The target is Repetin, from Actinomycetes: MNALITLAATATLLTGISAVPGAAASPDAGGAKPTRSASVTGSAQIRYHPVPDDDIRFHFDVHAAPFTRPIPEAPSGLPTDARGTVRFSHVVEGTAYHAEAEVDCLLTGGPVATLTAIVTSTSHGHLPHGARLGFSVLDGNRDRMGFSWGLVDGRELRPCLAPAPFAETVRGDFTVRHVDVPLPD

The starting nanobody, numbered sequentially rather than by an antibody scheme: EVQVVESGGGLVQPGGSLRLSCAASGFSTEVIDPIMGWYRQAPGNQHERVAIIFDAMLTGYPDSVKGRFTISRDNAKNTGYLQMNSLKSEDTAVYYCATFVQTRYRPLNDYWGQGTQVTVSS

Structure prediction before any mutation:
């Protein structure tokens, strides 16, 4: 069942230097083809019960990338490997606290997704860099999402571990595109 | 079972200080994003949030207590604190600790203590 790994050295090197300032933005014709990979995209403001009046927003740009993140336990990567970003913000006492995280895992099932992302930047040092955060999305009539900052005991979340989508969106929209993960031959 | 118990209330003169404690117990290792808040209710009034803390790093206060109240949390002890300084008669109320917890399998739930009385009078 294991495919033979062929170490074929392809010596195609193209170093493109592109310093094209002022390149015209490509017009987006409204007919983009559906992607063949699973994804979670969009932006929304949520209502979070402990602080129901706070301005809390999430932006997902998350795409499945199966077998692209090798680790020692899975040197070929995993079918749930993913790429992209989660950006989010929380306004507290008039100050917007921003963070960005790099996605490492996506799992979809119909209108539902779970994903994890690793914190790469914060506006105020308010989250630890390198922490794994969990997110879930339900793409329904009213979208919902779940999120976590970490476990109570401080242990790192495992990839794709996320809370249920407990929070309603109040503005904006999330879109989940489900595609079955590839199976081995 | 998750339990929340407040302590540290009492009678204090205006300008004085009190430190409230909120002991939480019964959390499983599945609990994610415990959020702690302090609320108060004076007779005839609705509950008012006076402090909230998100995973020990981000805090929020209403203008009525900003600069005078400080929330903190010791995650190793599952205990939160509200330091109240420069107390005024308007701070007289029953103070409640609330914790908001979720798991990957359960919706967000809130747990409240019984309350502790703070009385500010000469």
């Amino acid at each position: 069942m294991n495919a033979l790994i062929t170490l074929a050295a392809t010596a195609t090197l193209l170093t493109g230097i592109s310093a094209v300032p002022g390149a015209a933005a490509s017009p987006d014709a409204g007919g983009a083809k559906p992607t063949r990979s699973a994804s979670v995209t969009g932006s929304a403001q949520i209502r979070y019960h402990p602080v129901p009046d706070d301005d809390i927003r999430f932006h997902f740009d998350v795409h499945a990338a199966p077998f692209t993140r090798p680790i020692p336990e899975a040197p070929s990567g995993l079918p749930t490997d993913a790429r992209g970003t989660v950006r989010f913000s929380h306004v507290v006492e008039g100050t917007a606290y921003h963070a960005e995280a790099e996605v490492d895992c996506l799992l979809t099932g119909g209108p539902v997704a779970t994903l994890t992302a690793i914190v790469t930047s914060t506006s105020h040092g308010h989250l630890p860099h390198g922490a794994r955060l969990g997110f879930s999305v339900l793409d329904g009539n009213r979208d919902r999402m779940g999120f976590s900052w970490g476990l109570v005991d401080g242990r790192e979340l495992r990839p794709c571990l996320a809370p249920a989508p407990f929070a309603e969106t109040v503005r904006g929209d999330f879109t989940v595109r489900h595609v079955d993960v590839p199976l081995p031959d | 079972e998750v339990q929340v118990v407040e302590s540290g209330g009492g009678l204090v003169q205006p300008g004085g200080s009190l430190r409230l404690s909120c002991a939480a117990s019964g959390f499983s290792t599945e609990v994610i994003d415990p959020i702690m808040g302090w609320y108060r209710q004076a007779p005839g009034n609705q509950h008012e949030r006076v402090a909230i803390i998100f995973d020990a790093m981000l805090t929020g206060y209403p203008d009525s207590v900003k600069g005078r109240f400080t929330i903190s949390r010791d995650n190793a002890k599952n205990t939160g604190y509200l330091q109240m300084n420069s107390l005024k008669s308007e701070d007289t109320a029953v103070y409640y600790c609330a914790t908001f917890v979720q798991t990957r399998y359960r919706p967000l739930n809130d747990y409240w203590g019984q309350g502790t009385q703070v009385t500010v009078s000469s």

All structures and binding outcomes here come from computational prediction, not from measurement.

The first design, p.Ile52Thr, comes out far behind the starting nanobody in the prediction. The binder's Ile52, in CDR2, rests against target Pro50 and Val51, whereas with threonine the complex cannot be placed reliably. A smaller, more polar side chain probably covers this nonpolar patch poorly.

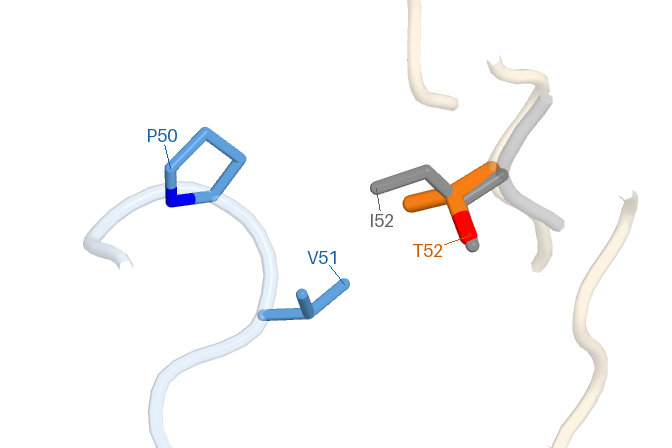
The p.Ile52Thr site, with the old side chain gray, the new one orange, and target Pro50 and Val51 blue. Throughout, dashed lines are the polar contacts of just the one model drawn; the description keeps to bonds found in a majority of the models.

With p.Gly60Tyr, the design underperforms badly in silico. Gly60, also in CDR2, only grazes target Val92 and Glu93, and the tyrosine version yields no dependable binding arrangement. Glycine has no side chain, so there may simply be no room for a ring.

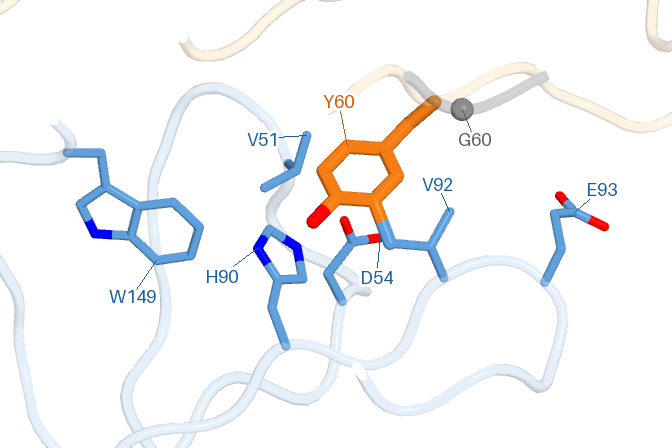
The p.Gly60Tyr site among target residues including Asp54, Val92 and Glu93.

The change p.Asp33Tyr comes out behind in the prediction. In CDR1, Asp33 hydrogen-bonds to the backbone of target Trp149 and Gly150 and lies against Ser148 and Trp149. Tyrosine merely brushes target Gly150 and Asp153. A short carboxylate suits backbone NH groups in a way a bulky ring is unlikely to reproduce.

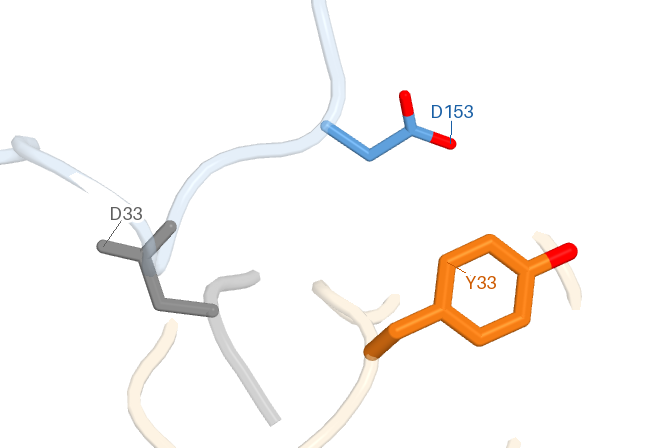
The p.Asp33Tyr site and target Asp153, with the old binder overlaid on the new pose.

Next, p.Thr59Ala outperforms the starting nanobody by a wide margin in silico. Either residue at this CDR2 position only skims target Val92 and Glu93, so local contacts do not explain the result. Elsewhere, binder Ile35 gains contact with target Trp149, binder Thr103 forms a backbone hydrogen bond with target Ala164, and binder Asp110 hydrogen-bonds to target His49, which binder Phe100 leaves. Alanine may let the nanobody settle differently. This design becomes the running best, and Ala59 is carried forward.

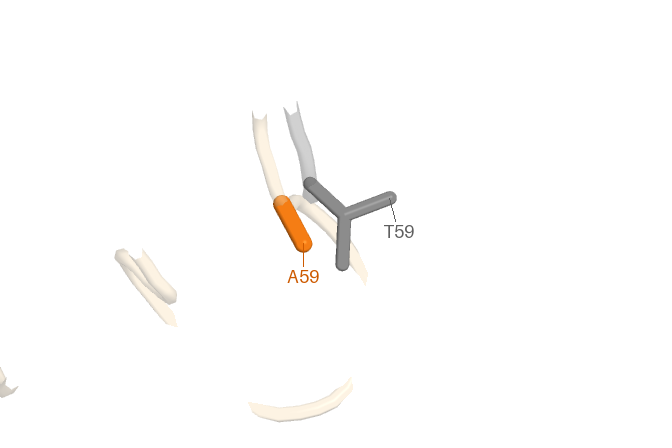
The p.Thr59Ala site, with no target residue near enough to draw.

Against that running best, p.Ile35Val comes out behind in the prediction. Ile35 in CDR1 touches target Tyr48 and Trp149, but valine, a carbon shorter, reaches only Tyr48. Binder Leu108 also loses target Phe166. New contacts from binder Phe54 and Asp55 apparently do not compensate.

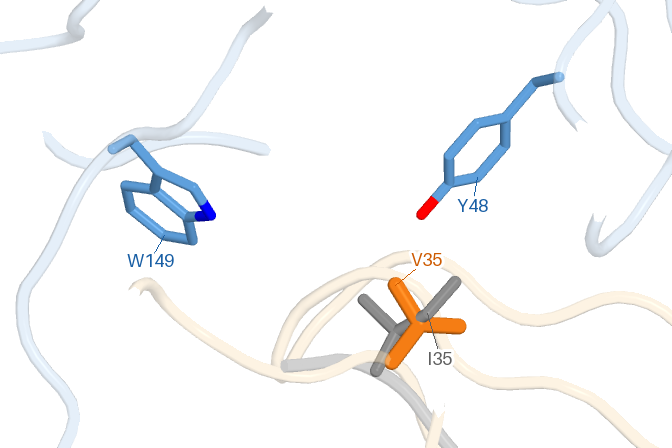
The p.Ile35Val site beside target Tyr48 and Trp149.

The p.Ile32Leu design falls far behind in the prediction. Ile32 in CDR1 lies against target Ala162 and Pro163, while leucine meets Ser148 and Pro163 in a shifted pose. The bond from binder Thr103 to target Ala164 disappears, as does binder Leu108's contact with target Tyr48. These side chains are isomers, so branching, rather than size, seems to matter.

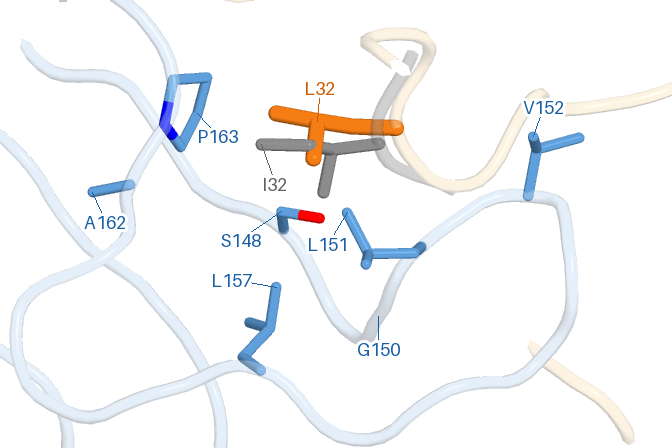
The p.Ile32Leu site among target residues including Ser148, Ala162 and Pro163.

In silico, p.Asn109Gln underperforms the running best. Neither amide at this CDR3 position keeps a consistent contact with the target. However, the neighbouring binder Asp110 loses its hydrogen bond to target His49, suggesting an indirect effect on the loop's shape.

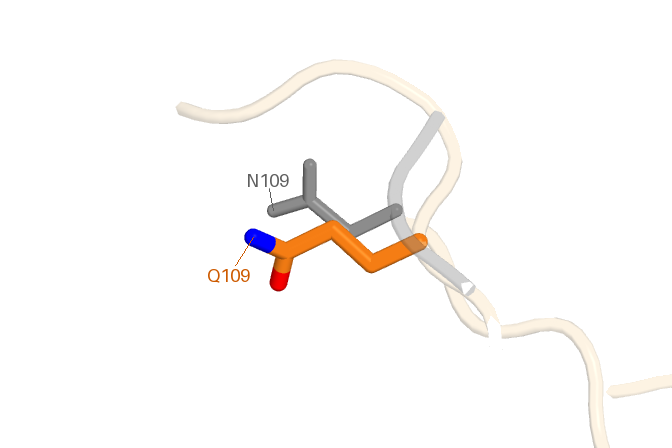
The p.Asn109Gln site, with no target residue in drawing range.

The change p.Asp33Pro puts the design far behind in the prediction. Binder Asp33's hydrogen bonds to the backbone of target Trp149 and Gly150 vanish, and proline makes no lasting contact. The nanobody moves, and its Lys66 loses a salt bridge to target Glu93. Like tyrosine, proline lacks the carboxylate, and it may also distort CDR1.

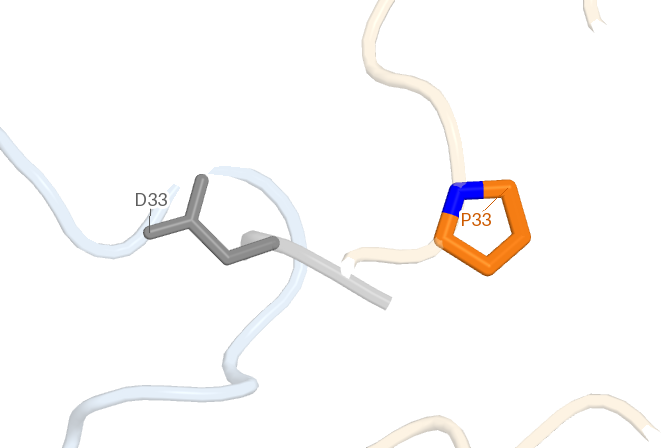
The p.Asp33Pro site, with the old binder overlaid on the new pose and no target residue close enough to show.

With p.Gly60Lys, the design underperforms heavily in silico. Where glycine hardly met the target, lysine forms a salt bridge with target Asp54, but the adjacent binder Tyr61 loses its backbone hydrogen bond to target Glu93. Taken with the tyrosine result, this suggests that a large side chain disturbs CDR2's close approach, even when it finds a charged partner.

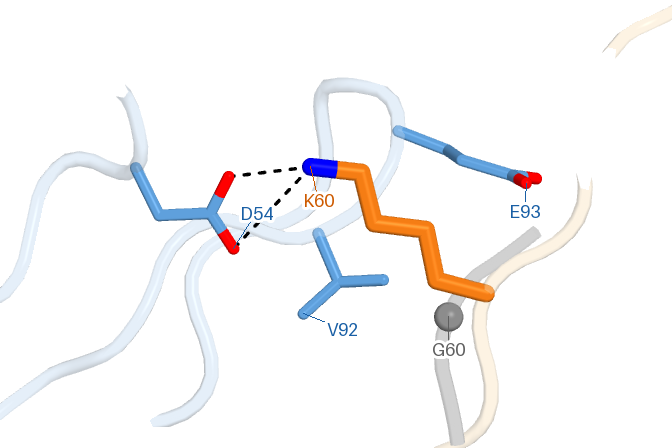
The p.Gly60Lys site with target Asp54, Val92 and Glu93.

The prediction places p.Gln102His behind the running best. Gln102 in CDR3 hydrogen-bonds to the backbone of target Phe147 and sits against Pro163 and Phe166. Histidine keeps only Phe166, perhaps because its ring lacks glutamine's flexible reach. CDR1 picks up contacts with target Val152, but binder Ile35 parts from target Trp149.

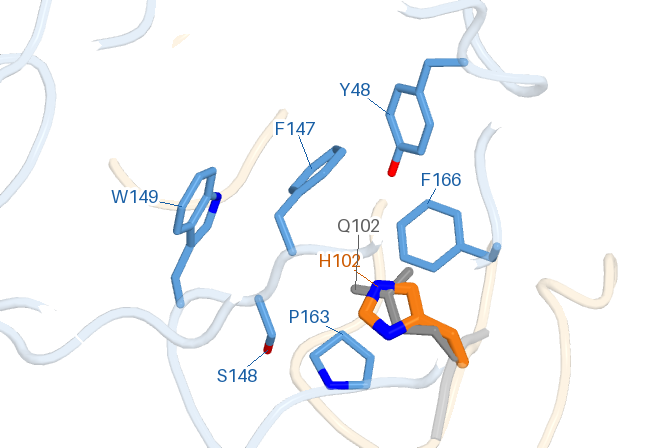
The p.Gln102His site among target residues including Phe147, Pro163 and Phe166.

At the same position, p.Gln102Trp comes out far behind in the prediction. Tryptophan retains target Pro163 and Phe166 and adds Tyr48, but gives up the Phe147 hydrogen bond. The pose changes, and binder Asp33 loses its bond to target Gly150. The extra bulk seems to come at the expense of CDR1's fit.

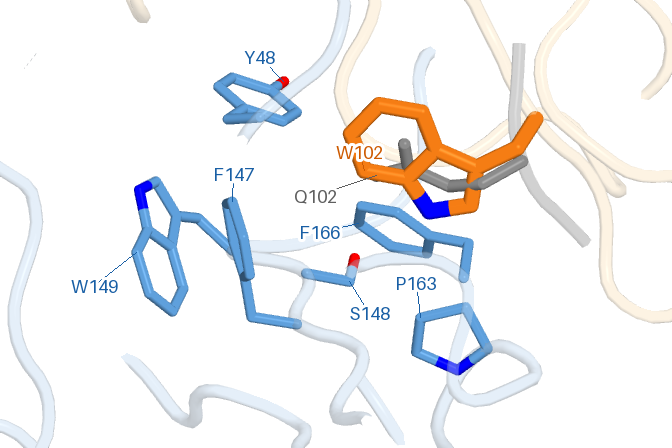
The p.Gln102Trp site among target residues including Tyr48, Pro163 and Phe166.

The p.Ile35Trp design greatly underperforms in silico. Binder Ile35 spans target Tyr48 and Trp149, while tryptophan gives no trustworthy model of the complex. Crowding is a plausible cause: with valine apparently too short, this aromatic patch seems to suit a medium-sized hydrophobic partner.

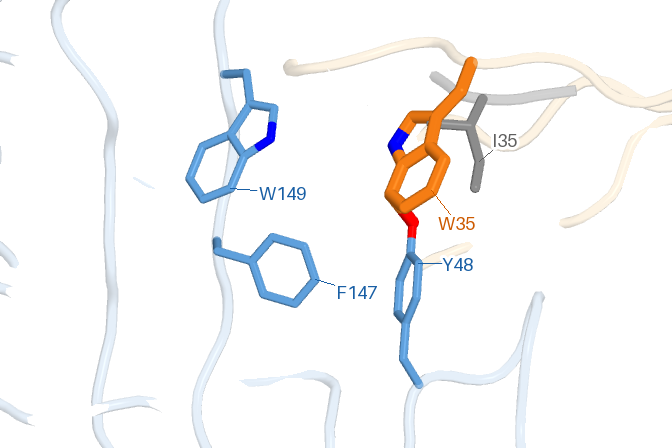
The p.Ile35Trp site with target Tyr48, Phe147 and Trp149.

The change p.Leu58Ile comes out ahead in the prediction. This CDR2 residue keeps its contacts with target Val92 and Tyr97 and now also reaches His126, so branching nearer the backbone may fit this surface better. In CDR1, Thr29 gains a backbone hydrogen bond to target Arg155, and Ile32 meets target Leu161. Ile58 joins Ala59 in the running best.

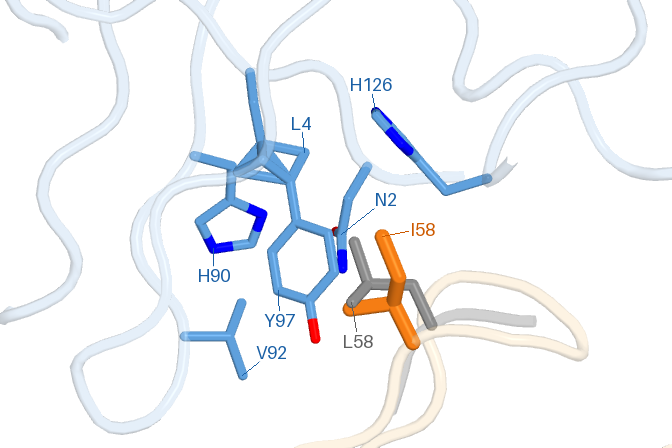
The p.Leu58Ile site among target residues including Val92, Tyr97 and His126.

Compared with this running best, p.Arg104Leu underperforms sharply in silico. Arg104 in CDR3 only brushes the target loop from Leu161 to Ala164, whereas leucine presses against Leu161, Ala162 and Pro163. The nanobody repositions, its Ile32 losing target Leu161 and Pro163 and its Thr29 losing target Arg155. Leucine may be competing for a surface that CDR1 already uses.

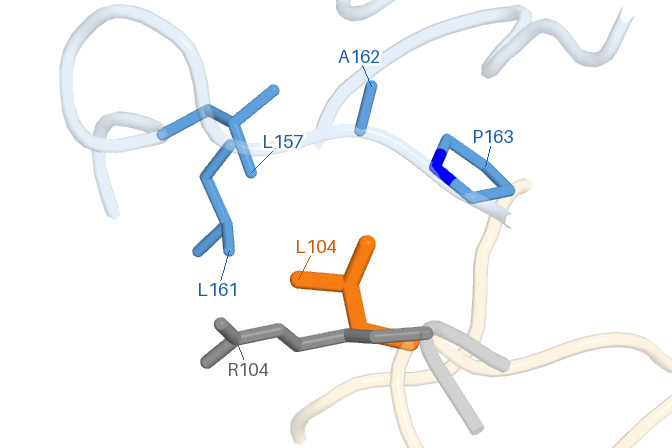
The p.Arg104Leu site with target Leu157, Leu161, Ala162 and Pro163, the old binder overlaid on the new pose.

With p.Gln102Asn, the design lands far behind in the prediction. In the current running best, binder Gln102 contacts target Pro163 and Phe166, but the shorter asparagine holds only Phe166. The bonds from binder Thr103 to target Ala164 and binder Thr29 to target Arg155 are also lost. An amide alone appears insufficient without glutamine's length.

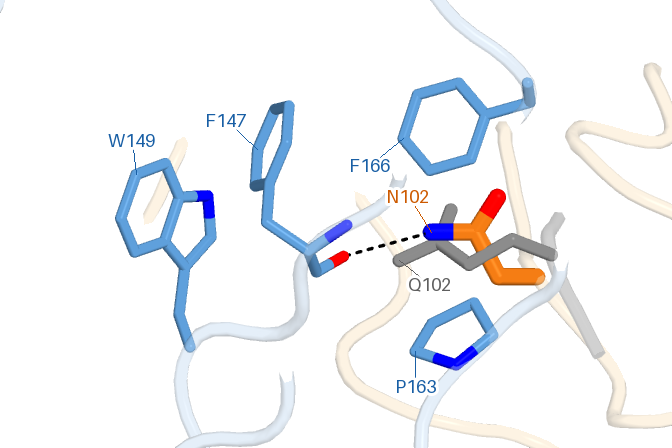
The p.Gln102Asn site with target Phe147, Trp149, Pro163 and Phe166.

The change p.Ala56Thr underperforms by a large margin in silico. Ala56 in CDR2 has no regular target partner, while threonine touches target His126 and Leu127. The pose moves, and CDR1 loses contacts with target Leu151, Arg155 and Leu161. Again, a local gain seems to unsettle the wider interface.

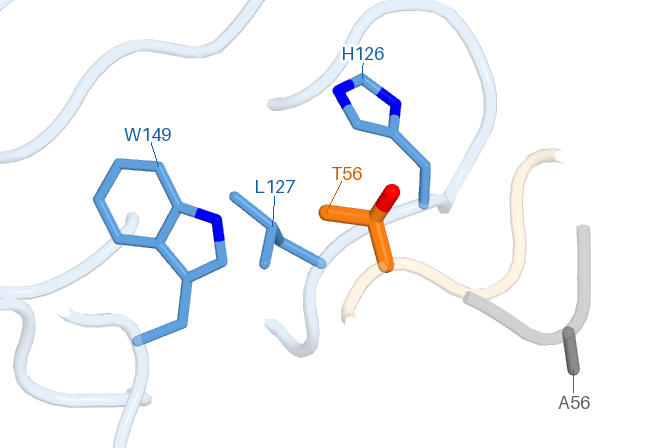
The p.Ala56Thr site with target His126, Leu127 and Trp149, the old binder overlaid on the new pose.

The best design overall, p.Leu58Ile/p.Thr59Ala, comes out far ahead of the start in the prediction and has a confidently modelled interface: EVQVVESGGGLVQPGGSLRLSCAASGFSTEVIDPIMGWYRQAPGNQHERVAIIFDAMIAGYPDSVKGRFTISRDNAKNTGYLQMNSLKSEDTAVYYCATFVQTRYRPLNDYWGQGTQVTVSS

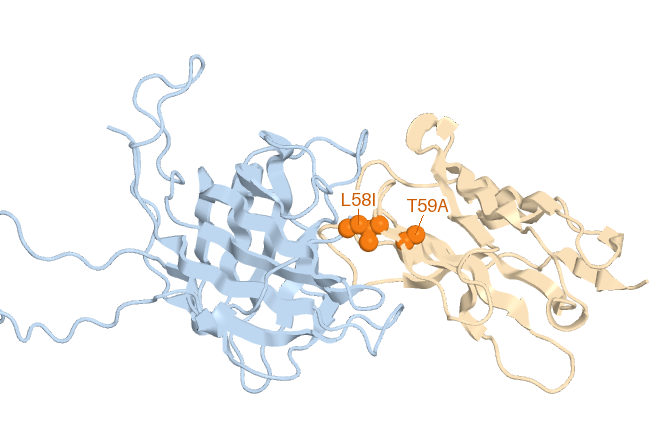
The final complex, with the target pale blue, the binder pale orange and the p.Leu58Ile/p.Thr59Ala side chains as orange spheres.

The predictions favor a binder with closely fitted hydrophobic side chains: Ile32 against target Ser148, Leu161 and Pro163, Ile35 against target Tyr48 and Trp149, Ile52 against target Pro50 and Val51, and Ile58 against target Val92, Tyr97 and His126. They also favor a short carboxylate at binder position 33 for the backbone of target Trp149 and Gly150, glutamine's reach at 102 for target Pro163 and Phe166, and small residues at binder positions 56, 59 and 60. Binder Phe54, Phe100 and Leu108 add nonpolar contacts, and Tyr61, Lys66, Thr103 and Asp110 add polar ones, though their own substitutions are untested.

The changes to avoid in the binder are bulk at 35, 60 or 102, shortening at 35, 52 or 102, leucine at 32 or 104, glutamine at 109, and loss of Asp33. In these models, a new contact is seldom worth displacing those already in place.